# Editing a nanobody against a plant dynein light chain

The target is a dynein light chain from Mesangiospermae.

Target sequence: MEEKDRRLARRPPLRRTRSASAPAPAIDELHLAAIAAGLNIRPRSADMAPAMQEKAFRFARRIVDSAGDRRPSPTQIALALKKEFDSSYGLAWHCVVGKSFGSFLTHSPGGFVYFSLDGLSLLLFKTEVRPVAAK

Starting nanobody, numbered sequentially like the target: QVQLQESGGGLVQPGGSLRLSCAASGFTFSDYAMRWYRQAPGEEREFVAFIFIIGDVTNYADSVKGRFTISRDNGKNTLYLQMNSLKPEDTAVYFCVAVTEDKRESWGQGTQVTVSS

The two are predicted to dock like this:
């Protein structure tokens, strides 16, 4: 079941497919589309470099496929994606996974991807976090 | 080359506990999702438990949920299966399995668990 998309209030209009800060080359976009198709993933919306989107797609597919017959819960998938992106790109990433949800959010530039995988919607995004009262 | 060696099997009474270990070498253990499978005589191999490279992500067969706990220690390159409240139907050879990103599987030789009075 495909869920109707919800977006950040600050997201570019639907007529825009890329971050306004840097145009992605057409070859990188075709490569990403081919990767998503090969992984049976449906890209929905992004403000994120193609290489980072590829990582999200491959890692999400790996979580589900490595489990074999029993897919991990949406919360476990979200946790894994969040932890991997925190480790790879720094804090702070957040991930929502489910069959159907509404959302509005603000994200750091270049830190947003929304895609579908096996009837789930996955929303992965970055915000800026500052330490509370320095140690 | 992936090498997996199970240990910790043996004979135990119903209701007892065992802890299986799987020592891994020849690869970067922390990069592999891991599974336990078991096979009773005359039966096909059966999924028991799964743990992802992020160790908080786990899943279990319904028949063992609540009794078995899978865990990993990446610092020791070791996978564990804590088996509590063992039943005669848990009698089987238990196999450690490493899963690559491209879904290829590497299997250990297995360790025998026998639950009998």
């Amino acid at each position: 079941m495909e869920e109707k998309d919800r977006r950040l209030a600050r997201r570019p209009p639907l007529r825009r497919t890329r971050s306004a800060s840097a145009p992605a080359p057409a070859i990188d976009e075709l490569h990403l589309a081919a990767i998503a198709a090969g992984l049976n993933i449906r890209p929905r919306s992004a403000d994120m470099a193609p290489a980072m989107q590829e990582k999200a797609f491959r890692f999400a597919r790996r979580i589900v496929d490595s489990a074999g017959d029993r897919r991990p819960s949406p919360t476990q998938i979200a946790l894994a994606l969040k932890k991997e992106f925190d480790s790879s790109y720094g804090l702070a990433w957040h991930c929502v996974v489910g069959k159907s949800f509404g959302s509005f959010l603000t994200h750091s530039p270049g830190g947003f991807v929304y895609f579908s995988l096996d009837g789930l919607s996955l929303l992965l995004f970055k915000t800026e976090v500052r330490p509370v009262a320095a140690k | 080359q992936v090498q997996l060696q199970e240990s910790g099997g043996g004979l135990v009474q119903p209701g007892g506990s065992l802890r299986l270990s799987c020592a891994a070498s020849g690869f970067t253990f922390s990069d592999y999702a891991m599974r336990w499978y078991r096979q009773a005589p005359g039966e096909e191999r059966e999924f028991v438990a799964f743990i992802f490279i992020i160790g908080d992500v786990t899943n279990y067969a319904d028949s063992v949920k609540g009794r078995f706990t899978i865990s990993r220690d990446n610092g020791k390159n070791t996978l564990y299966l804590q088996m509590n409240s063992l039943k005669p139907e848990d009698t089987a050879v238990y196999f450690c399995v490493a899963v690559t990103e491209d879904k290829r599987e590497s299997w250990g030789q297995g360790t025998q668990v026998t639950v009998s009075s």

All structures and outcomes here are computed estimates of how good the interface is, and none has been checked by experiment.

## CDR1 and CDR2 along the target's F59 to A67 stretch

The first variant makes two edits in the nanobody's CDR2, F52->E and I53->W. F52 rests against the target's F59, R62, I63, S66 and A80, and its neighbor I53 also touches the target's F59 and R62. The pair is predicted to be severely damaging, and the variant cannot be placed reliably on the target. Glutamate brings a charge to a largely nonpolar patch, while tryptophan needs much more room than isoleucine. Either could be the cause, and the starting design is kept.

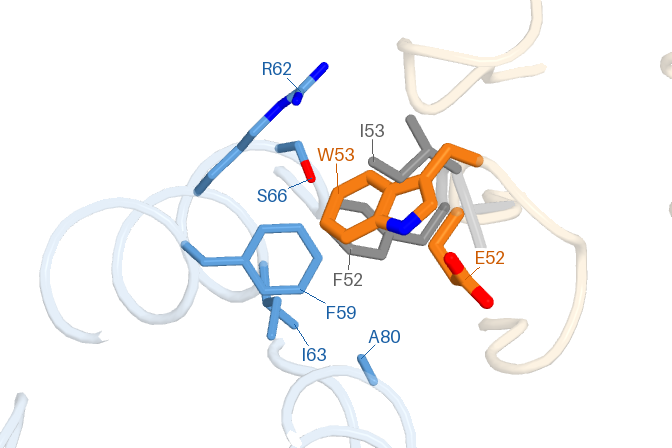
F52->E and I53->W are overlaid on the earlier pose beside the target's F59, R62, I63, S66 and A80, with old side chains gray, new ones orange and target residues blue. Dashes in these pictures mark polar contacts in a single prediction; the text goes by what most predictions agree on, which may be fewer bonds.

The next variant combines R35->Y in CDR1 with F50->H in CDR2. The nanobody's R35 forms a hydrogen bond to the backbone of the target's S66, and F50 lies against the target's S66 and A67. Together the edits are computed to be highly unfavorable, leaving no trustworthy binding arrangement. Tyrosine lacks arginine's charge and flexible reach, and histidine is smaller and more polar than phenylalanine. Both edits may disturb the same short piece of the target's helix, but their effects cannot be separated.

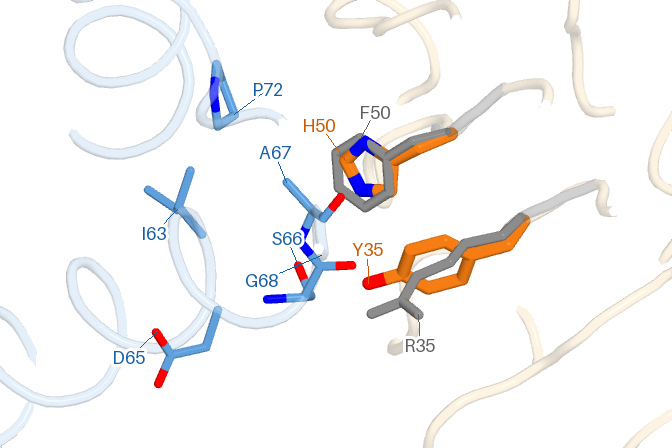
R35->Y and F50->H are shown on the earlier pose, near the target's S66, A67 and surrounding residues.

D31->S changes a single CDR1 residue, whose backbone is hydrogen-bonded to the target's R62. The edit is predicted to be very damaging, and the position of the nanobody becomes uncertain. The listed contact does not explain this, since serine offers the same backbone atoms. Aspartate's negative charge may help near the positive R62, or its side chain may help shape the loop.

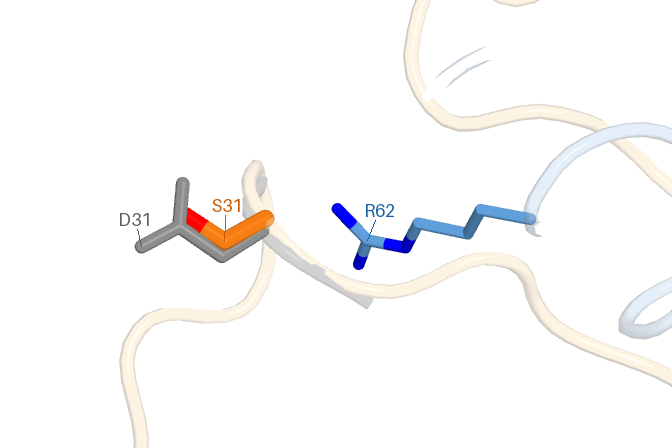
D31->S is overlaid on the earlier pose next to the target's R62.

Two CDR2 edits follow, F50->T and I53->V. The original residues cover the target's S66 and A67, and its F59 and R62, respectively. This combination is computed to be strongly unfavorable, with no dependable model of the complex. Threonine removes an entire ring and valine removes one carbon, so the likely problem is lost nonpolar surface, though the share of each edit is unknown.

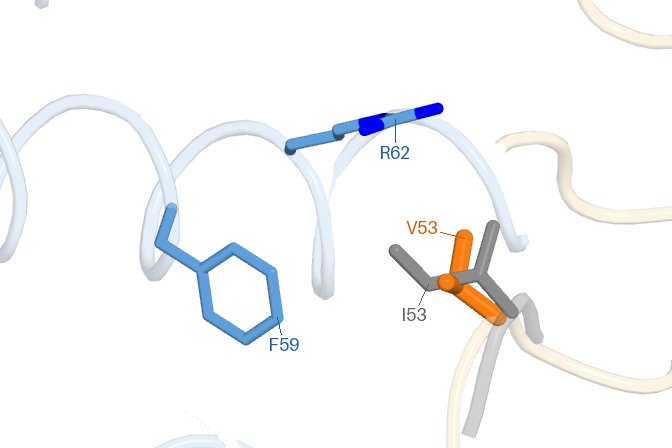
I53->V is shown on the earlier pose with the target's F59 and R62.

F52->L comes alone, replacing the nanobody ring that meets the target's F59, R62, I63, S66 and A80. It is predicted to be heavily damaging, and no convincing pose emerges. Leucine is also hydrophobic, so that property is evidently not enough. A broad, flat ring can probably bridge this patch in a way that a shorter, branched side chain cannot.

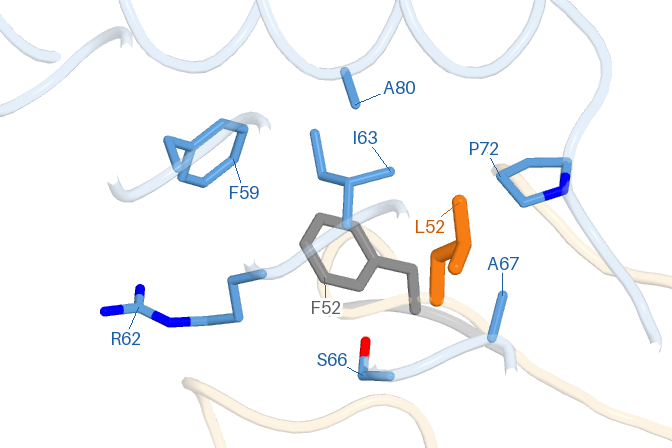
F52->L is shown among the target's F59, R62, I63, S66, A67, P72 and A80.

## CDR2 and the target's P72 to K83 stretch

Another variant pairs F50->V with V57->A. The nanobody's F50 sits on the target's S66 and A67, while V57 touches P72 in a target loop and Q76 in the following helix. The computed effect is very unfavorable, and the nanobody finds no well-defined place to sit. Both replacements stay nonpolar but shrink, which could leave gaps at the interface. Because F50 changes too, the variant does not show whether position 57 could accept alanine.

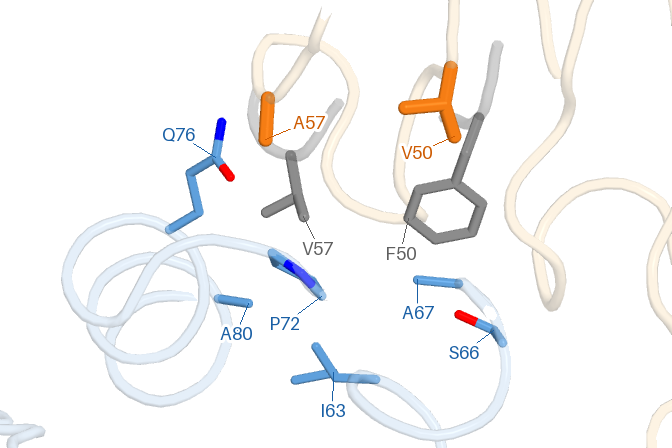
F50->V and V57->A appear with the target's I63, S66, A67, P72, Q76 and A80.

D56->E lengthens an acidic CDR2 side chain by one carbon. The aspartate lies against the target's L79 and forms a salt bridge with its K83. This edit is computed to be favorable, and the variant becomes the best design so far. Glutamate keeps both interactions and gains no new partner, so the contacts alone do not account for the improvement. The longer chain may meet K83 at a better angle or rest more comfortably on L79.

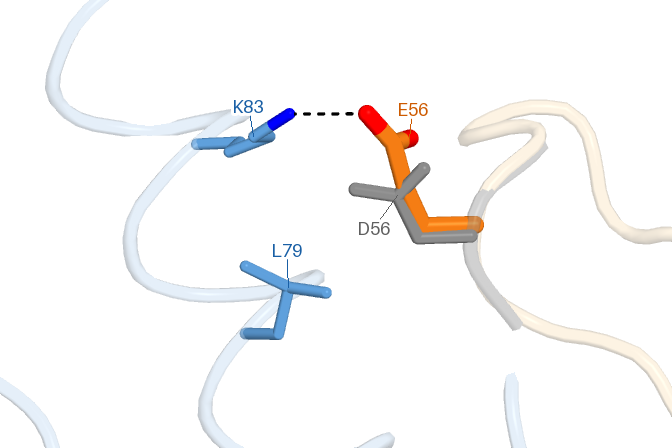
D56->E is shown beside the target's L79 and K83.

With E56 carried forward, F50->T and F52->Y are made together. The two nanobody rings both touch the target's S66, with F50 also reaching A67 and F52 reaching F59, R62, I63 and A80. Relative to the best design so far, the pair is predicted to be severely damaging. The nanobody shifts, leaving T50 without a stable partner. Y52 moves onto the target's A67 and P72 and forms a hydrogen bond with the backbone of R70.

In the shifted pose, the nanobody's D31 gains a salt bridge with the target's R62, R35 bonds to the backbone of A67, and I53 touches I63. Meanwhile its V57 leaves the target's P72, and its N59 and D62 lose their hydrogen bond and salt bridge to the target's R70. The space vacated by F50, the added hydroxyl of Y52, or both may drive the move. New contacts need not mean a better interface when they replace established ones.

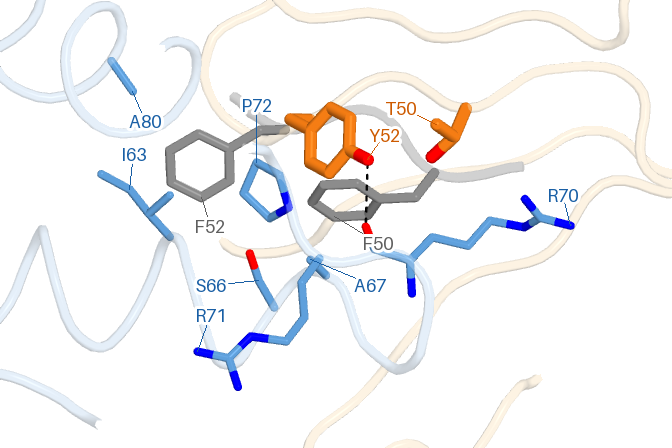
F50->T and F52->Y are shown with the target's I63, S66, A67, R70, R71, P72 and A80.

The edits R35->N and F52->V shorten two nanobody side chains that meet the target's S66: the arginine that bonds to its backbone, and the ring that spans it and the neighboring patch. The outcome is computed to be highly unfavorable, with no credible docking arrangement. Asparagine can donate hydrogen bonds but may not reach far enough, and valine covers even less surface than leucine. Either change might be sufficient.

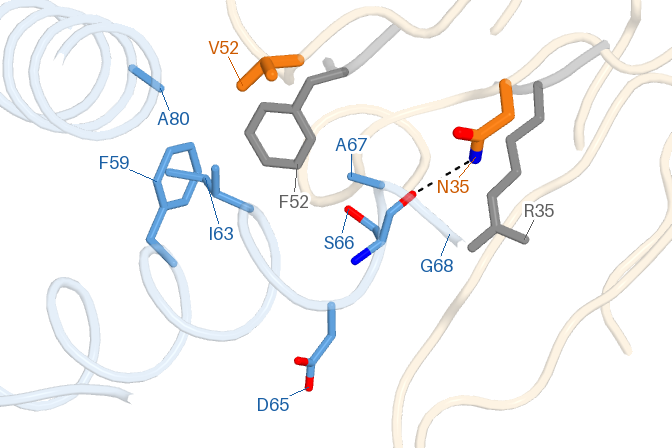
R35->N and F52->V appear near the target's F59, I63, S66, A67 and A80.

G55->K and T58->Y both add bulk to CDR2. G55 has no lasting contact with the target, and T58 uses its backbone to hydrogen-bond with the target's Q76. The pair is predicted to be advantageous, so K55 and Y58 join E56 in the best design so far. K55 still has no consistent partner, Y58 keeps the backbone bond, and F52 loses its contact with the target's A80. These contacts offer no clear explanation. An effect on the shape of the loop is possible, but neither edit can be credited individually.

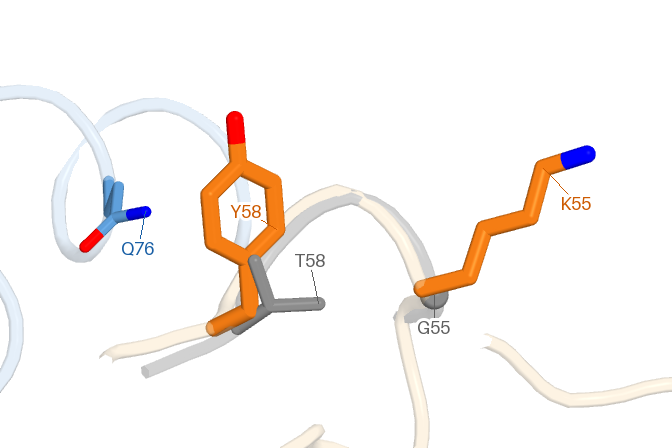
G55->K and T58->Y are shown with the target's Q76.

## CDR3 and CDR1 around the target's D65 and S66

K103->G removes a CDR3 side chain that lies against the target's D65 and forms a salt bridge with it. The edit is predicted to be tolerated, with essentially no change, and is not carried forward. Glycine makes no regular contact with the target, and the framework residue F47 also loses touch with the target's R70. The salt bridge seems to contribute little, perhaps because water competes well for these charges.

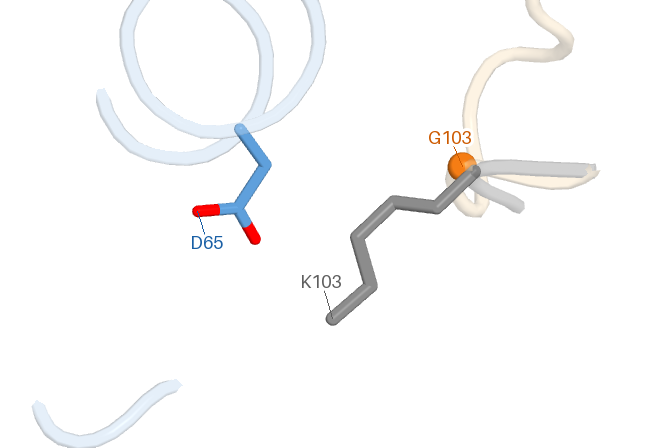
K103->G is shown next to the target's D65.

R35->T alters only the CDR1 arginine that bonds to the backbone of the target's S66. It is computed to be strongly unfavorable. Threonine makes no persistent contact with the target, probably because it is too short. This isolates position 35 as important and fits the earlier tyrosine and asparagine variants, neither of which retains arginine's long, positively charged hydrogen-bond donor.

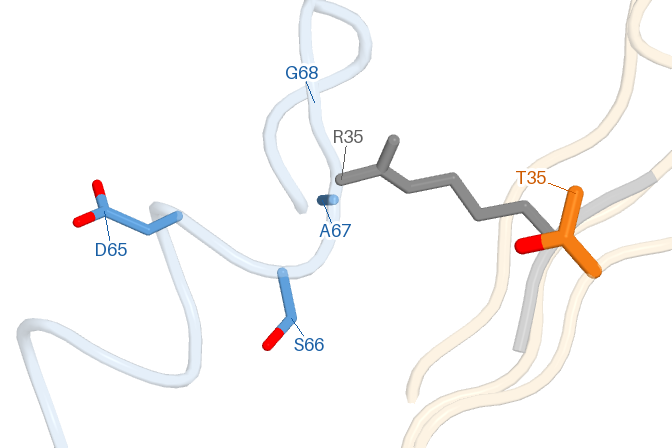
R35->T appears beside the target's D65, S66, A67 and G68.

## The patch around the target's F59 and R62

F52->L is now tried in the design carrying K55, E56 and Y58, where the nanobody's F52 touches the target's F59, R62, I63 and S66. The prediction is again severely damaging, and the complex has no settled geometry. The edits gained elsewhere in CDR2 apparently cannot compensate for losing the ring.

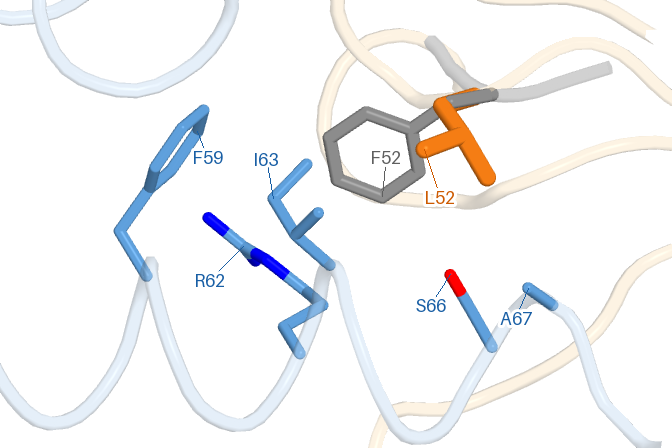
F52->L is shown with the target's F59, R62, I63, S66 and A67.

Another variant combines D31->P with F52->L. Both original nanobody residues meet the target's R62, D31 through a backbone hydrogen bond and F52 as part of its wider patch. This pairing is computed to be very unfavorable and yields no reliable pose. Proline removes the negative charge and restricts the backbone, but leucine alone already has this outcome, so little can be concluded about proline.

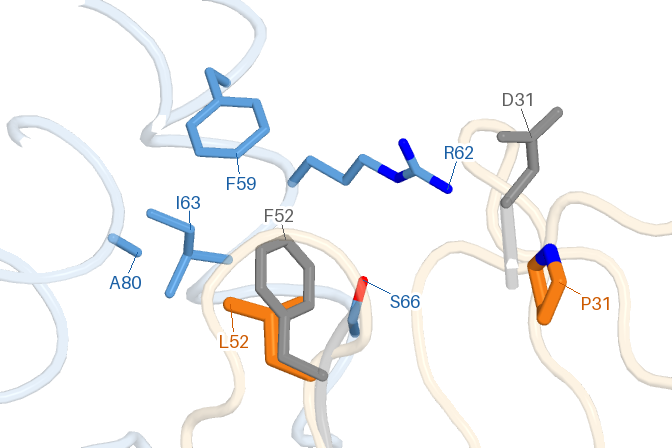
D31->P and F52->L are overlaid on the earlier pose near the target's F59, R62, I63, S66 and A80.

I54->T replaces a CDR2 isoleucine that nestles against the target's F59, A80 and K83. The edit is predicted to be damaging, though less so than the changes at position 52. Threonine only grazes A80 and loses the other two partners. Being smaller and polar, it probably cannot fill the space bounded by a ring, a methyl group and the carbon chain of a lysine.

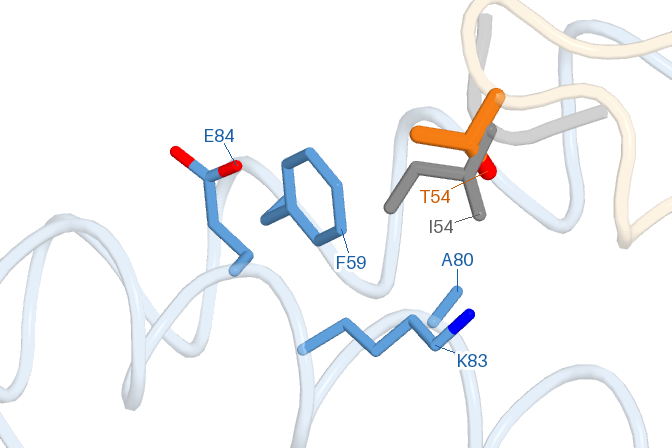
I54->T is shown among the target's F59, A80, K83 and E84.

## What the target wants

The best design overall carries G55->K, D56->E and T58->Y. It is computed to be far more favorable than the start, although confidence in its modelled interface is only moderate.

Final nanobody: QVQLQESGGGLVQPGGSLRLSCAASGFTFSDYAMRWYRQAPGEEREFVAFIFIIKEVYNYADSVKGRFTISRDNGKNTLYLQMNSLKPEDTAVYFCVAVTEDKRESWGQGTQVTVSS

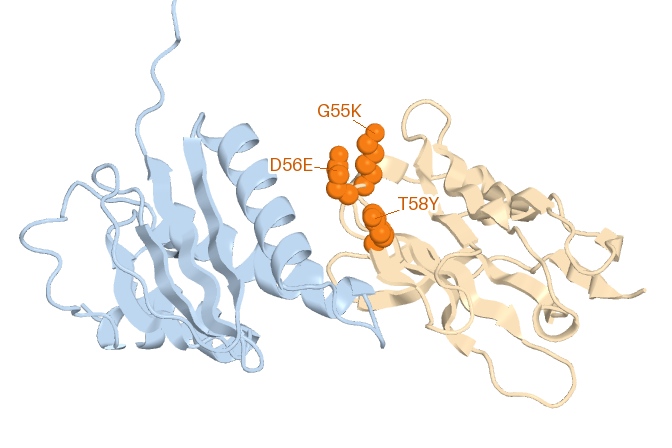
The whole final complex is shown with the target in pale blue, the nanobody in pale orange and the side chains that differ from the start as orange spheres.

The predictions favor a hydrophobic CDR2 laid against the target's helices. The clearest needs are phenylalanine at nanobody position 52, covering the target's F59, R62, I63 and S66, and a sizable nonpolar residue such as isoleucine at 54. F50, I53 and V57 also look worth keeping, although they were changed only alongside other residues.

Among the nanobody's polar positions, the predictions favor arginine at 35 to reach the backbone of the target's S66, aspartate at 31 near its R62, and glutamate over aspartate at 56 facing its K83. K55 and Y58 are supported only as a pair, and K103 appears dispensable. The nanobody's F47, N59 and D62 meet the target's R70, and its E101 meets the target's R62, but these positions are untested. The changes to avoid are shrinking the nonpolar CDR2 side chains, making them more polar, and giving up R35 or D31.